Designing a minibinder against a hemerythrin domain-containing protein

The target was a hemerythrin domain-containing protein from Rhodospirillales.

Target sequence: MAELTRLGQVLHEEHFRILVSICELQNRVSGKAGGKAFEPGNDDDTEEINGLISFLDDVIAHDAFEEDEVFPLIRADGNGLVADQLAEEHMAIEPATHRLRALAVEILRHGPGEGRWTEFRQVAESLFAQMLRHLEMEEELILQRLHHLLDTATDHRLALQHLSARPRYAVETGTAAHN

Starting binder sequence: MKKVKLTEEQIKRQIKESKRLAVAMFSDISADFSDEDFLEELGEVLDNSPESFALRIARRQYNTIMDYLN

Co-folded model of the target and the binder:
């Protein structure tokens, strides 16, 4: 078991939460739930859709952080092919993430009919497959490199900056009043 | 490079999130299990399931929780 840097632990926890959410989504669209459409008149379904929209915004923010702060470090270290591979995966995932979010909003407003649920399931299943592969690559290619890529001060700074932008998921510091 | 030590609140959150994943992945695990029963059952299910990326991530999280508790 490799021990992670502070930023590595933050990113790992985000990857785990993404994995949880994408597995739950897959079950909703085809697995244990039998692929039943979201119904906007059902309060539980409405809460689920709103949670999904928030989750998809979290994926967008996660990917943007990596593009802005992590991929440049990998490139500067001479691993441009790794950064290019991960960026290409983001180029596929981000349109699917945005499309799924738009469909979720349309289902809230107009219901699951007129092909909206059918397309929602197709995009969700595609996102699930792409996200599983992508999360594996980030766990393998980013988290294991962070000890090499970051000195302690930079690691701490990036972890705190990222957590401050996402207080719901912040690591407890022992002085919660400073949040 | 300084290692991150997990707090009790982080472990509680990780147990909650690990339970959500396990309920999504495995029919034998219930959201209603106590944390002790959940962790015991999760350990058994992880040992008896085919390898996958999701299983490796679930096991990594399980090992982190168990290292804290032991």
């Amino acid at each position: 078991m490799a021990e992670l840097t502070r930023l590595g632990q933050v990113l790992h926890e985000e990857h785990f939460r993404i994995l949880v959410s994408i597995c739950e989504l897959q079950n909703r669209v085809s697995g244990k739930a039998g692929g039943k459409a979201f119904e906007p008149g059902n309060d539980d379904d409405t809460e689920e859709i709103n949670g999904l929209i928030s989750f998809l915004d979290d994926v967008i923010a996660h990917d943007a952080f990596e593009e802005d702060e992590v991929f440049p470090l990998i490139r500067a270290d001479g691993n441009g092919l790794v950064a290019d591979q991960l960026a290409e995966e983001h180029m596929a995932i981000e349109p699917a993430t945005h499309r799924l979010r738009a469909l979720a909003v349309e289902i809230l407003r107009h219901g699951p009919g007129e092909g909206r649920w059918t397309e929602f399931r197709q995009v969700a299943e595609s996102l699930f497959a792409q996200m599983l592969r992508h999360l594996e690559m980030e766990e393998e290619l980013i988290l294991q490199r962070l000890h090499h890529l970051l000195d302690t001060a930079t690691d701490h700074r990036l972890a705190l900056q990222h957590l401050s932008a996402r207080p719901r998921y912040a690591v407890e510091t022992g002085t919660a009043a400073h949040n | 490079m300084k290692k991150v030590k997990l707090t009790e609140e982080q472990i509680k959150r990780q147990i909650k999130e690990s339970k959500r994943l396990a309920v999504a992945m495995f029919s034998d695990i219930s959201a209603d299990f106590s944390d002790e029963d959940f962790l015991e059952e999760l350990g058994e299910v992880l040992d008896n399931s085919p390898e996958s990326f999701a299983l490796r991530i679930a096991r990594r999280q399980y090992n982190t929780i168990m290292d804290y508790l032991n």

All structures and binding changes described here were predicted by a computational model, not measured.

The first design carried I57L, which greatly improved predicted binding. Ile57, in the binder's third helix, had rested against target Phe16, Leu19 and Glu139. Leucine kept those contacts and reached target His12, while binder Arg56 gained a salt bridge to target Glu140. Leucine branches farther from the backbone than isoleucine, which probably suited both the helix and this site. This became the working design.

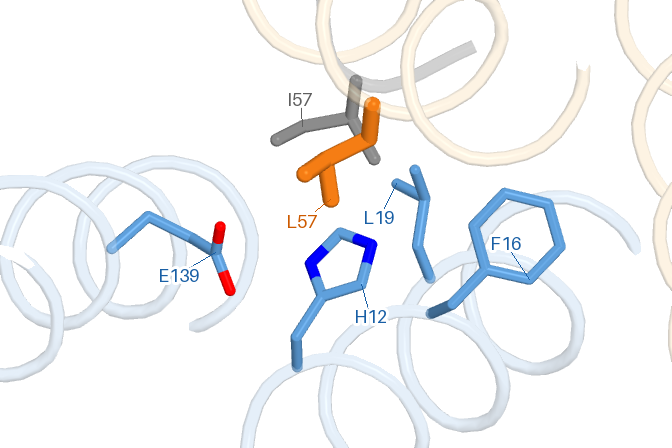
I57L, with the old side chain in gray, the new one in orange, and target His12, Phe16, Leu19 and Glu139 in blue. In every panel, a dashed line is a polar contact in that particular model; the description keeps to bonds found in a majority of the models.

S18Y, in the first helix, made the modelled interaction much weaker. Serine had only grazed target Phe16. Tyrosine lay against it, but binder Glu17 lost its own contact with that ring, so the bulky replacement may have crowded its neighbors. The edit was dropped.

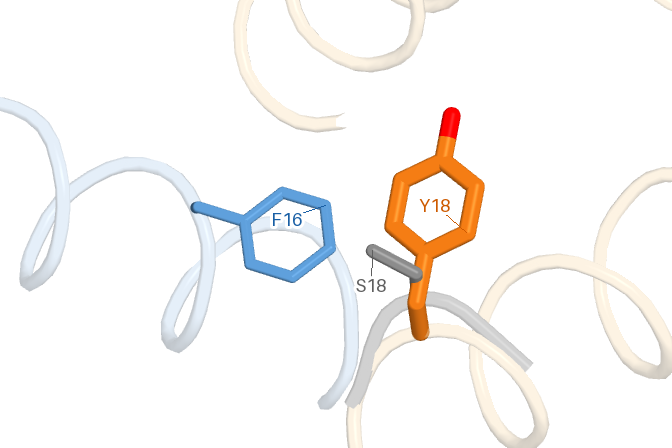
S18Y beside target Phe16.

With F53P and Q61S together, predicted binding was essentially unchanged. Binder Phe53 had covered target Leu135, Glu136 and Glu139, whereas proline met Leu132; position 61 stayed against target Phe16. The binder shifted, and its N-terminus picked up contacts that may have offset the losses. Neither edit was kept.

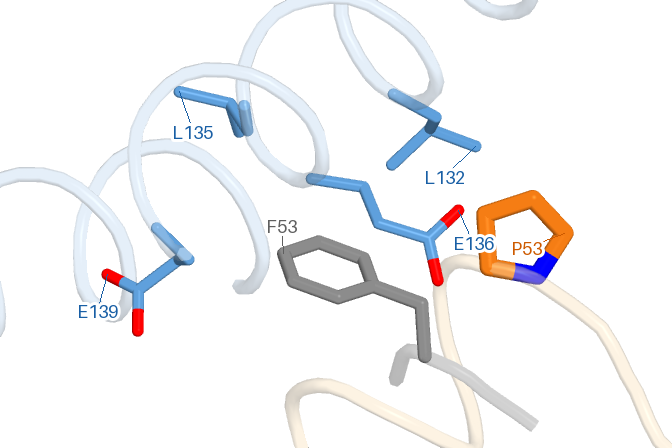
F53P with target Leu132, Leu135, Glu136 and Glu139.

F53I alone was computed to be highly unfavorable. The model could no longer place the binder reliably. Isoleucine may have been a poor substitute for a flat ring spread over target Leu135, Glu136 and Glu139, although the earlier proline design showed that a ring was not indispensable in every arrangement. Phe53 stayed.

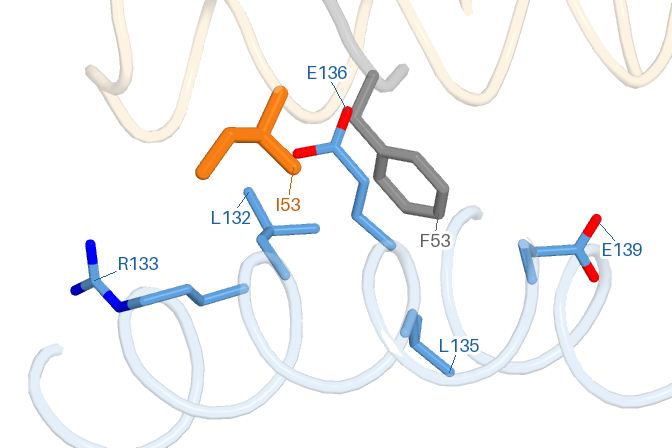
F53I with target Leu132, Arg133, Leu135, Glu136 and Glu139.

The design combining L21H and F53D was far less likely to bind, by the model, and its position on the target was uncertain. Binder Leu21 had occupied a nonpolar patch formed by target Phe16, Leu19, Val20 and Cys23. Histidine brought polarity to that patch, and Asp53 brought negative charge toward target Glu136 and Glu139. Either could have been responsible, and both were discarded.

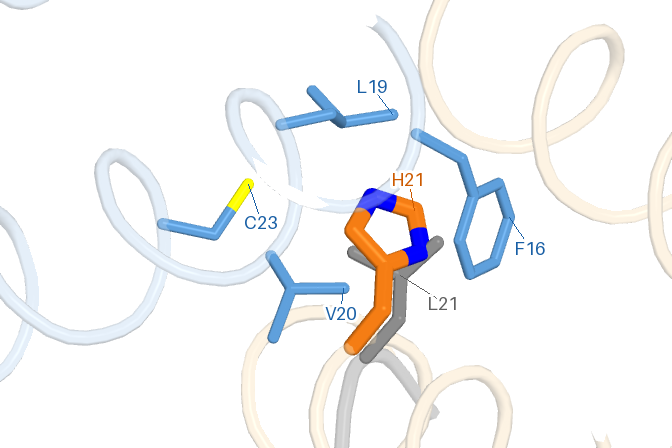
L21H, laid onto the earlier design's pose, with target Phe16, Leu19, Val20 and Cys23.

A54M, L57D and A58M together sharply reduced predicted binding, leaving no dependable bound arrangement. Aspartate replaced a leucine nestled against target Phe16 and Leu19, close to the acidic Glu139, while methionines replaced small alanines on either side. Buried charge and crowding were both plausible causes. The working design was retained.

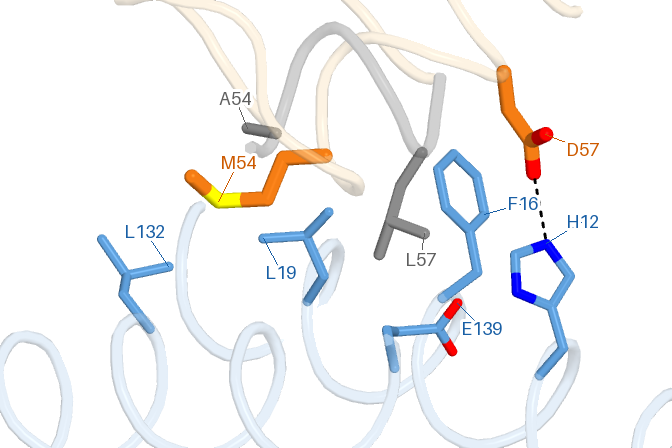
L57D and A54M with target His12, Phe16, Leu19, Leu132 and Glu139.

V23I left predicted binding about where it was. Binder Val23 had no consistent target contact, and Ile23 formed a backbone hydrogen bond to target Lys32. Such a bond does not call for a particular side chain, and it brought no evident benefit. Valine remained.

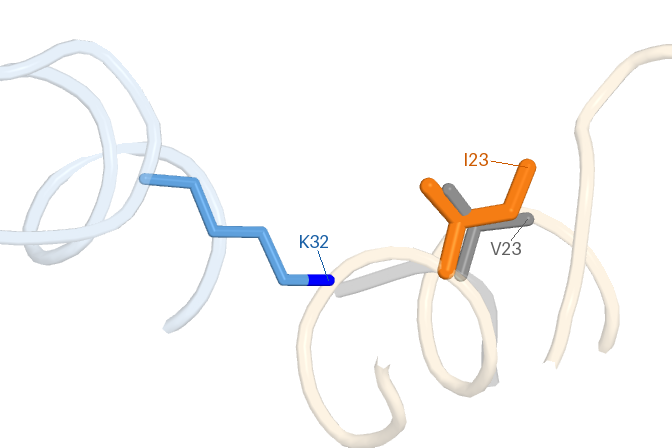
V23I near target Lys32.

A58V weakened the modelled interaction. Like alanine, valine only brushed target Phe16, and binder Ala54 lost its contact with target Leu19. A side chain branched next to the backbone may have disturbed the seating of the third helix without adding useful packing. Ala58 was kept.

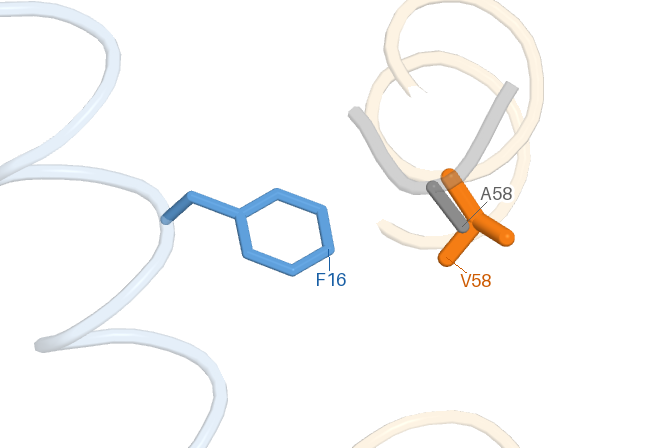
A58V near target Phe16.

The combination of L21W, L57P and R60P was computed to be very unfavorable, and no reliable pose emerged. Tryptophan added bulk where Leu21 had fitted against the target's nonpolar patch. The prolines probably distorted the third helix, and they removed both Leu57's packing and Arg60's salt bridge to target Glu139. These effects could not be separated, and all three edits were dropped.

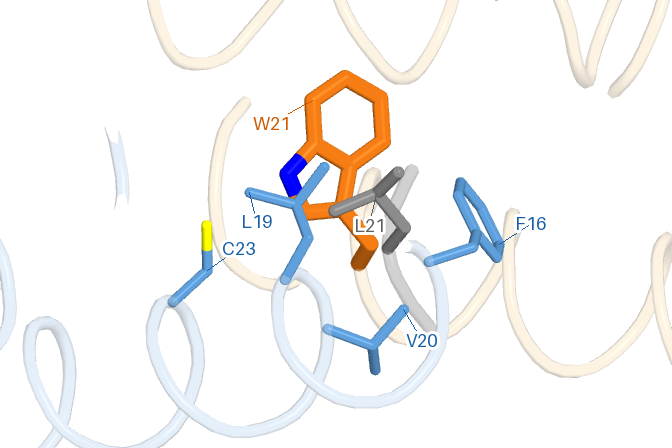
L21W with target Phe16, Leu19, Val20 and Cys23.

L57M with Q61E improved predicted binding. Methionine retained leucine's contacts with target His12, Phe16, Leu19 and Glu139 and extended to His15, while Glu61 lay against target Phe16 as glutamine had. A longer, flexible side chain may have filled the site better, but the gain belonged to the pair of edits. Both entered the working design.

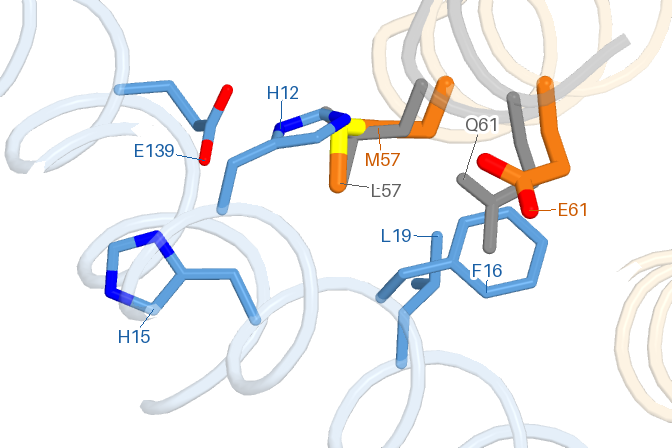
L57M and Q61E with target His12, His15, Phe16, Leu19 and Glu139.

M57I made the design much less likely to bind, by the model, and was not kept. Isoleucine still touched target Phe16 and Leu19 but lost His12, His15 and Glu139. Together with the first design, this suggested that hydrophobicity alone was insufficient at position 57, and that shape and reach toward the target's histidines mattered.

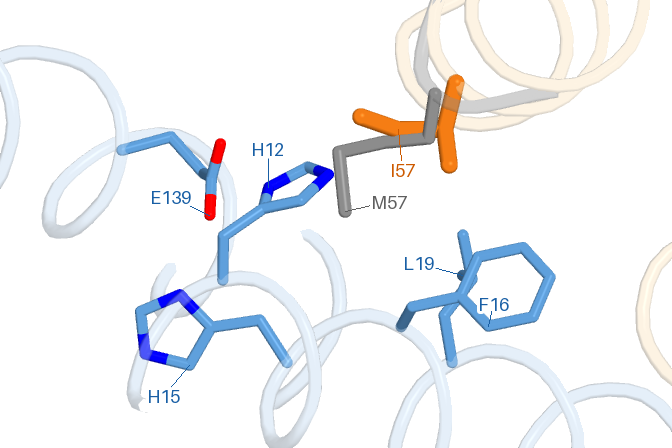
M57I with target His12, His15, Phe16, Leu19 and Glu139.

After R20T, predicted binding was reduced. Binder Arg20 had lain along target Val20 and formed a salt bridge with Glu24. The short, neutral threonine instead met target Cys23, Glu24 and Asn27 as the binder shifted, and binder Arg56 lost its salt bridge to target Glu136. The new contacts apparently did not repay the lost charge pairs, so arginine stayed.

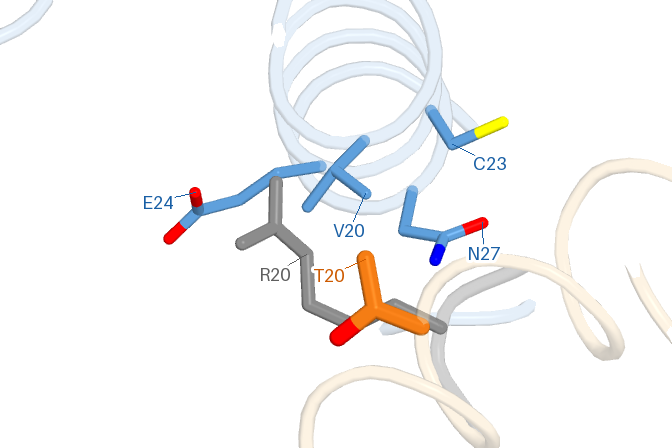
R20T, with the old binder laid onto the new pose, beside target Val20, Cys23, Glu24 and Asn27.

K2Q, E17F and R60M together made no appreciable difference to predicted binding. Binder position 2 went from a glancing contact with target Glu3 to no steady contact. Phe17 kept glutamate's contacts with target Phe16 and Arg17 and added Val20, while Met60 touched target Met1 and His12 as arginine had. These positions seemed tolerant, though opposing effects could have cancelled. None of the edits was adopted.

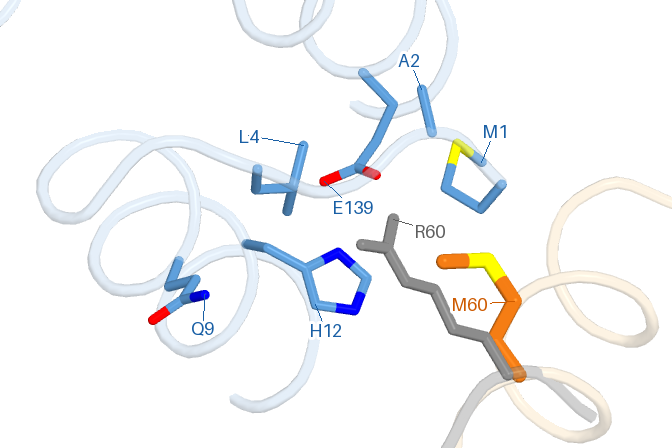
R60M with target Met1, Ala2, Leu4, Gln9, His12 and Glu139.

E61M also left the modelled interaction about as strong as before. Both side chains rested against target Phe16, suggesting that this contact did not depend on negative charge. Glu61 remained in the working design.

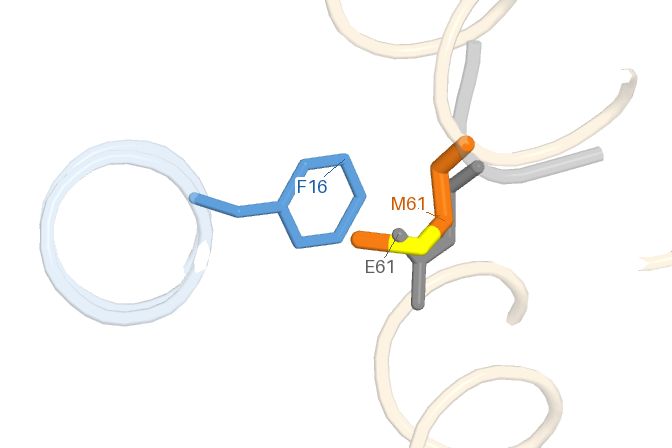
E61M beside target Phe16.

With F53L, A58V and E61I, predicted binding fell steeply and the binder had no well-defined placement. The design gave up the ring lying over target Leu135, Glu136 and Glu139 and put branched side chains near target Phe16. A58V had already been unfavorable alone, but each edit's share here was unknown. All were set aside.

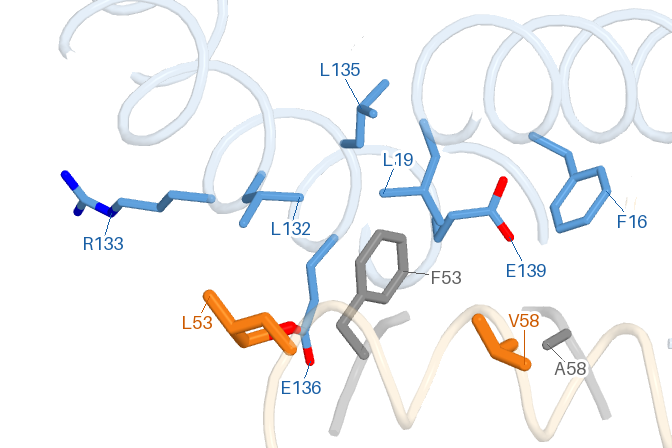
F53L and A58V with target Phe16, Leu19, Leu132, Arg133, Leu135, Glu136 and Glu139.

Q14L, E17D and A24V, all in the first helix, strengthened the modelled interaction. Gln14 had scarcely reached target Glu13, whereas Leu14 packed against Phe16. Asp17 exchanged glutamate's packing on target Phe16 and Arg17 for a salt bridge with Arg17. Val24 kept alanine's contacts with target Cys23 and Glu24, and packed against Asn27 in place of a backbone hydrogen bond. Binder Glu61 also gained a hydrogen bond to target His12. Added nonpolar packing and the new charge pair may both have helped, and the three edits were carried forward together.

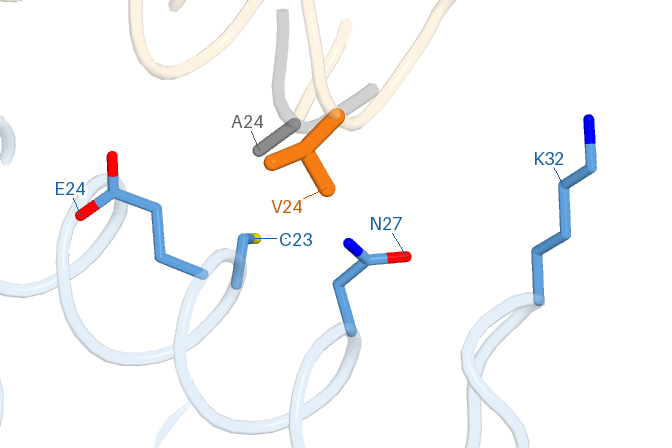
A24V with target Cys23, Glu24, Asn27 and Lys32.

R13Y, A54L and A58E made predicted binding much weaker. Binder Arg13 had formed a salt bridge with target Glu172, despite lying near the like-charged Arg17 and Arg168; tyrosine made no lasting contact. Leu54 pressed more closely on target Leu19 than alanine had, Glu58 still only skimmed Phe16, and the binder shifted. The lost salt bridge or the added bulk could have been the cause, and the edits were not retained.

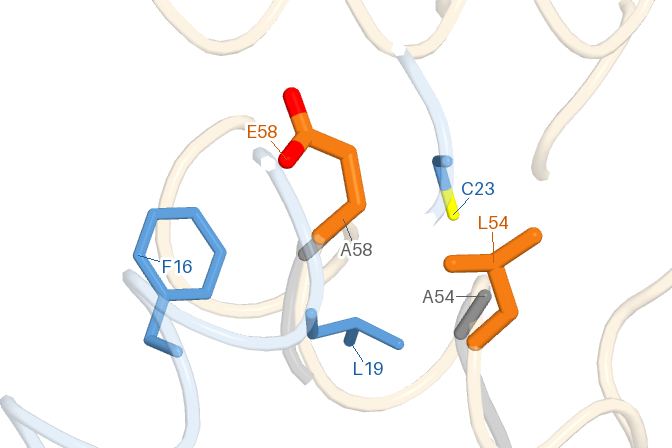
A54L and A58E with target Phe16, Leu19 and Cys23.

The best design overall therefore carried Q14L, E17D, A24V, I57M and Q61E. Its predicted binding was greatly improved over the start, and the model was confident of its interface.

Final binder sequence: MKKVKLTEEQIKRLIKDSKRLAVVMFSDISADFSDEDFLEELGEVLDNSPESFALRMARREYNTIMDYLN

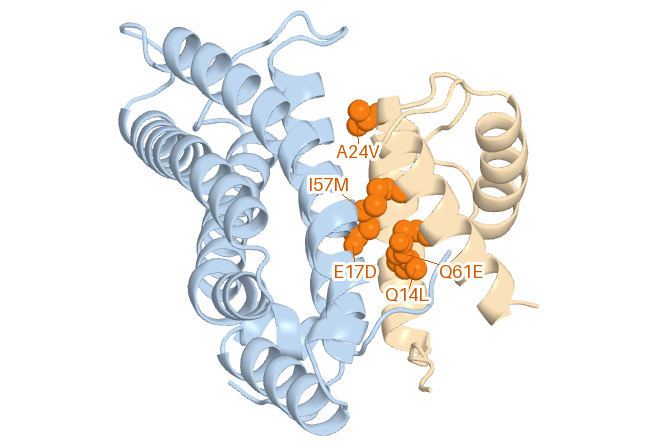
The final complex, with the target in pale blue, the binder in pale orange, and side chains that differ from the start as orange spheres.

The predictions favored nonpolar packing around target Phe16 and Leu19, bordered by complementary charges. Binder position 57 gave the clearest lesson: methionine or leucine, reaching target His12, was much preferred to isoleucine. Leu21 covered the neighboring patch, though it was never varied alone, and Phe53 was the safest choice over target Leu135, Glu136 and Glu139. Leu14, Asp17 and Val24 were favored as a group. At the edges, the model preferred arginine to threonine at position 20, opposite target Glu24, and the best design also paired binder Arg13 and Arg56 with target Glu172 and Glu136. Positions 23 and 61 tolerated some variation. The predictions argued against a bulky ring at 18, isoleucine at 53 or 57, and valine at 58. Less certainly, because such edits came only in combinations, they discouraged enlarging Ala54 or placing aspartate at 53 or 57.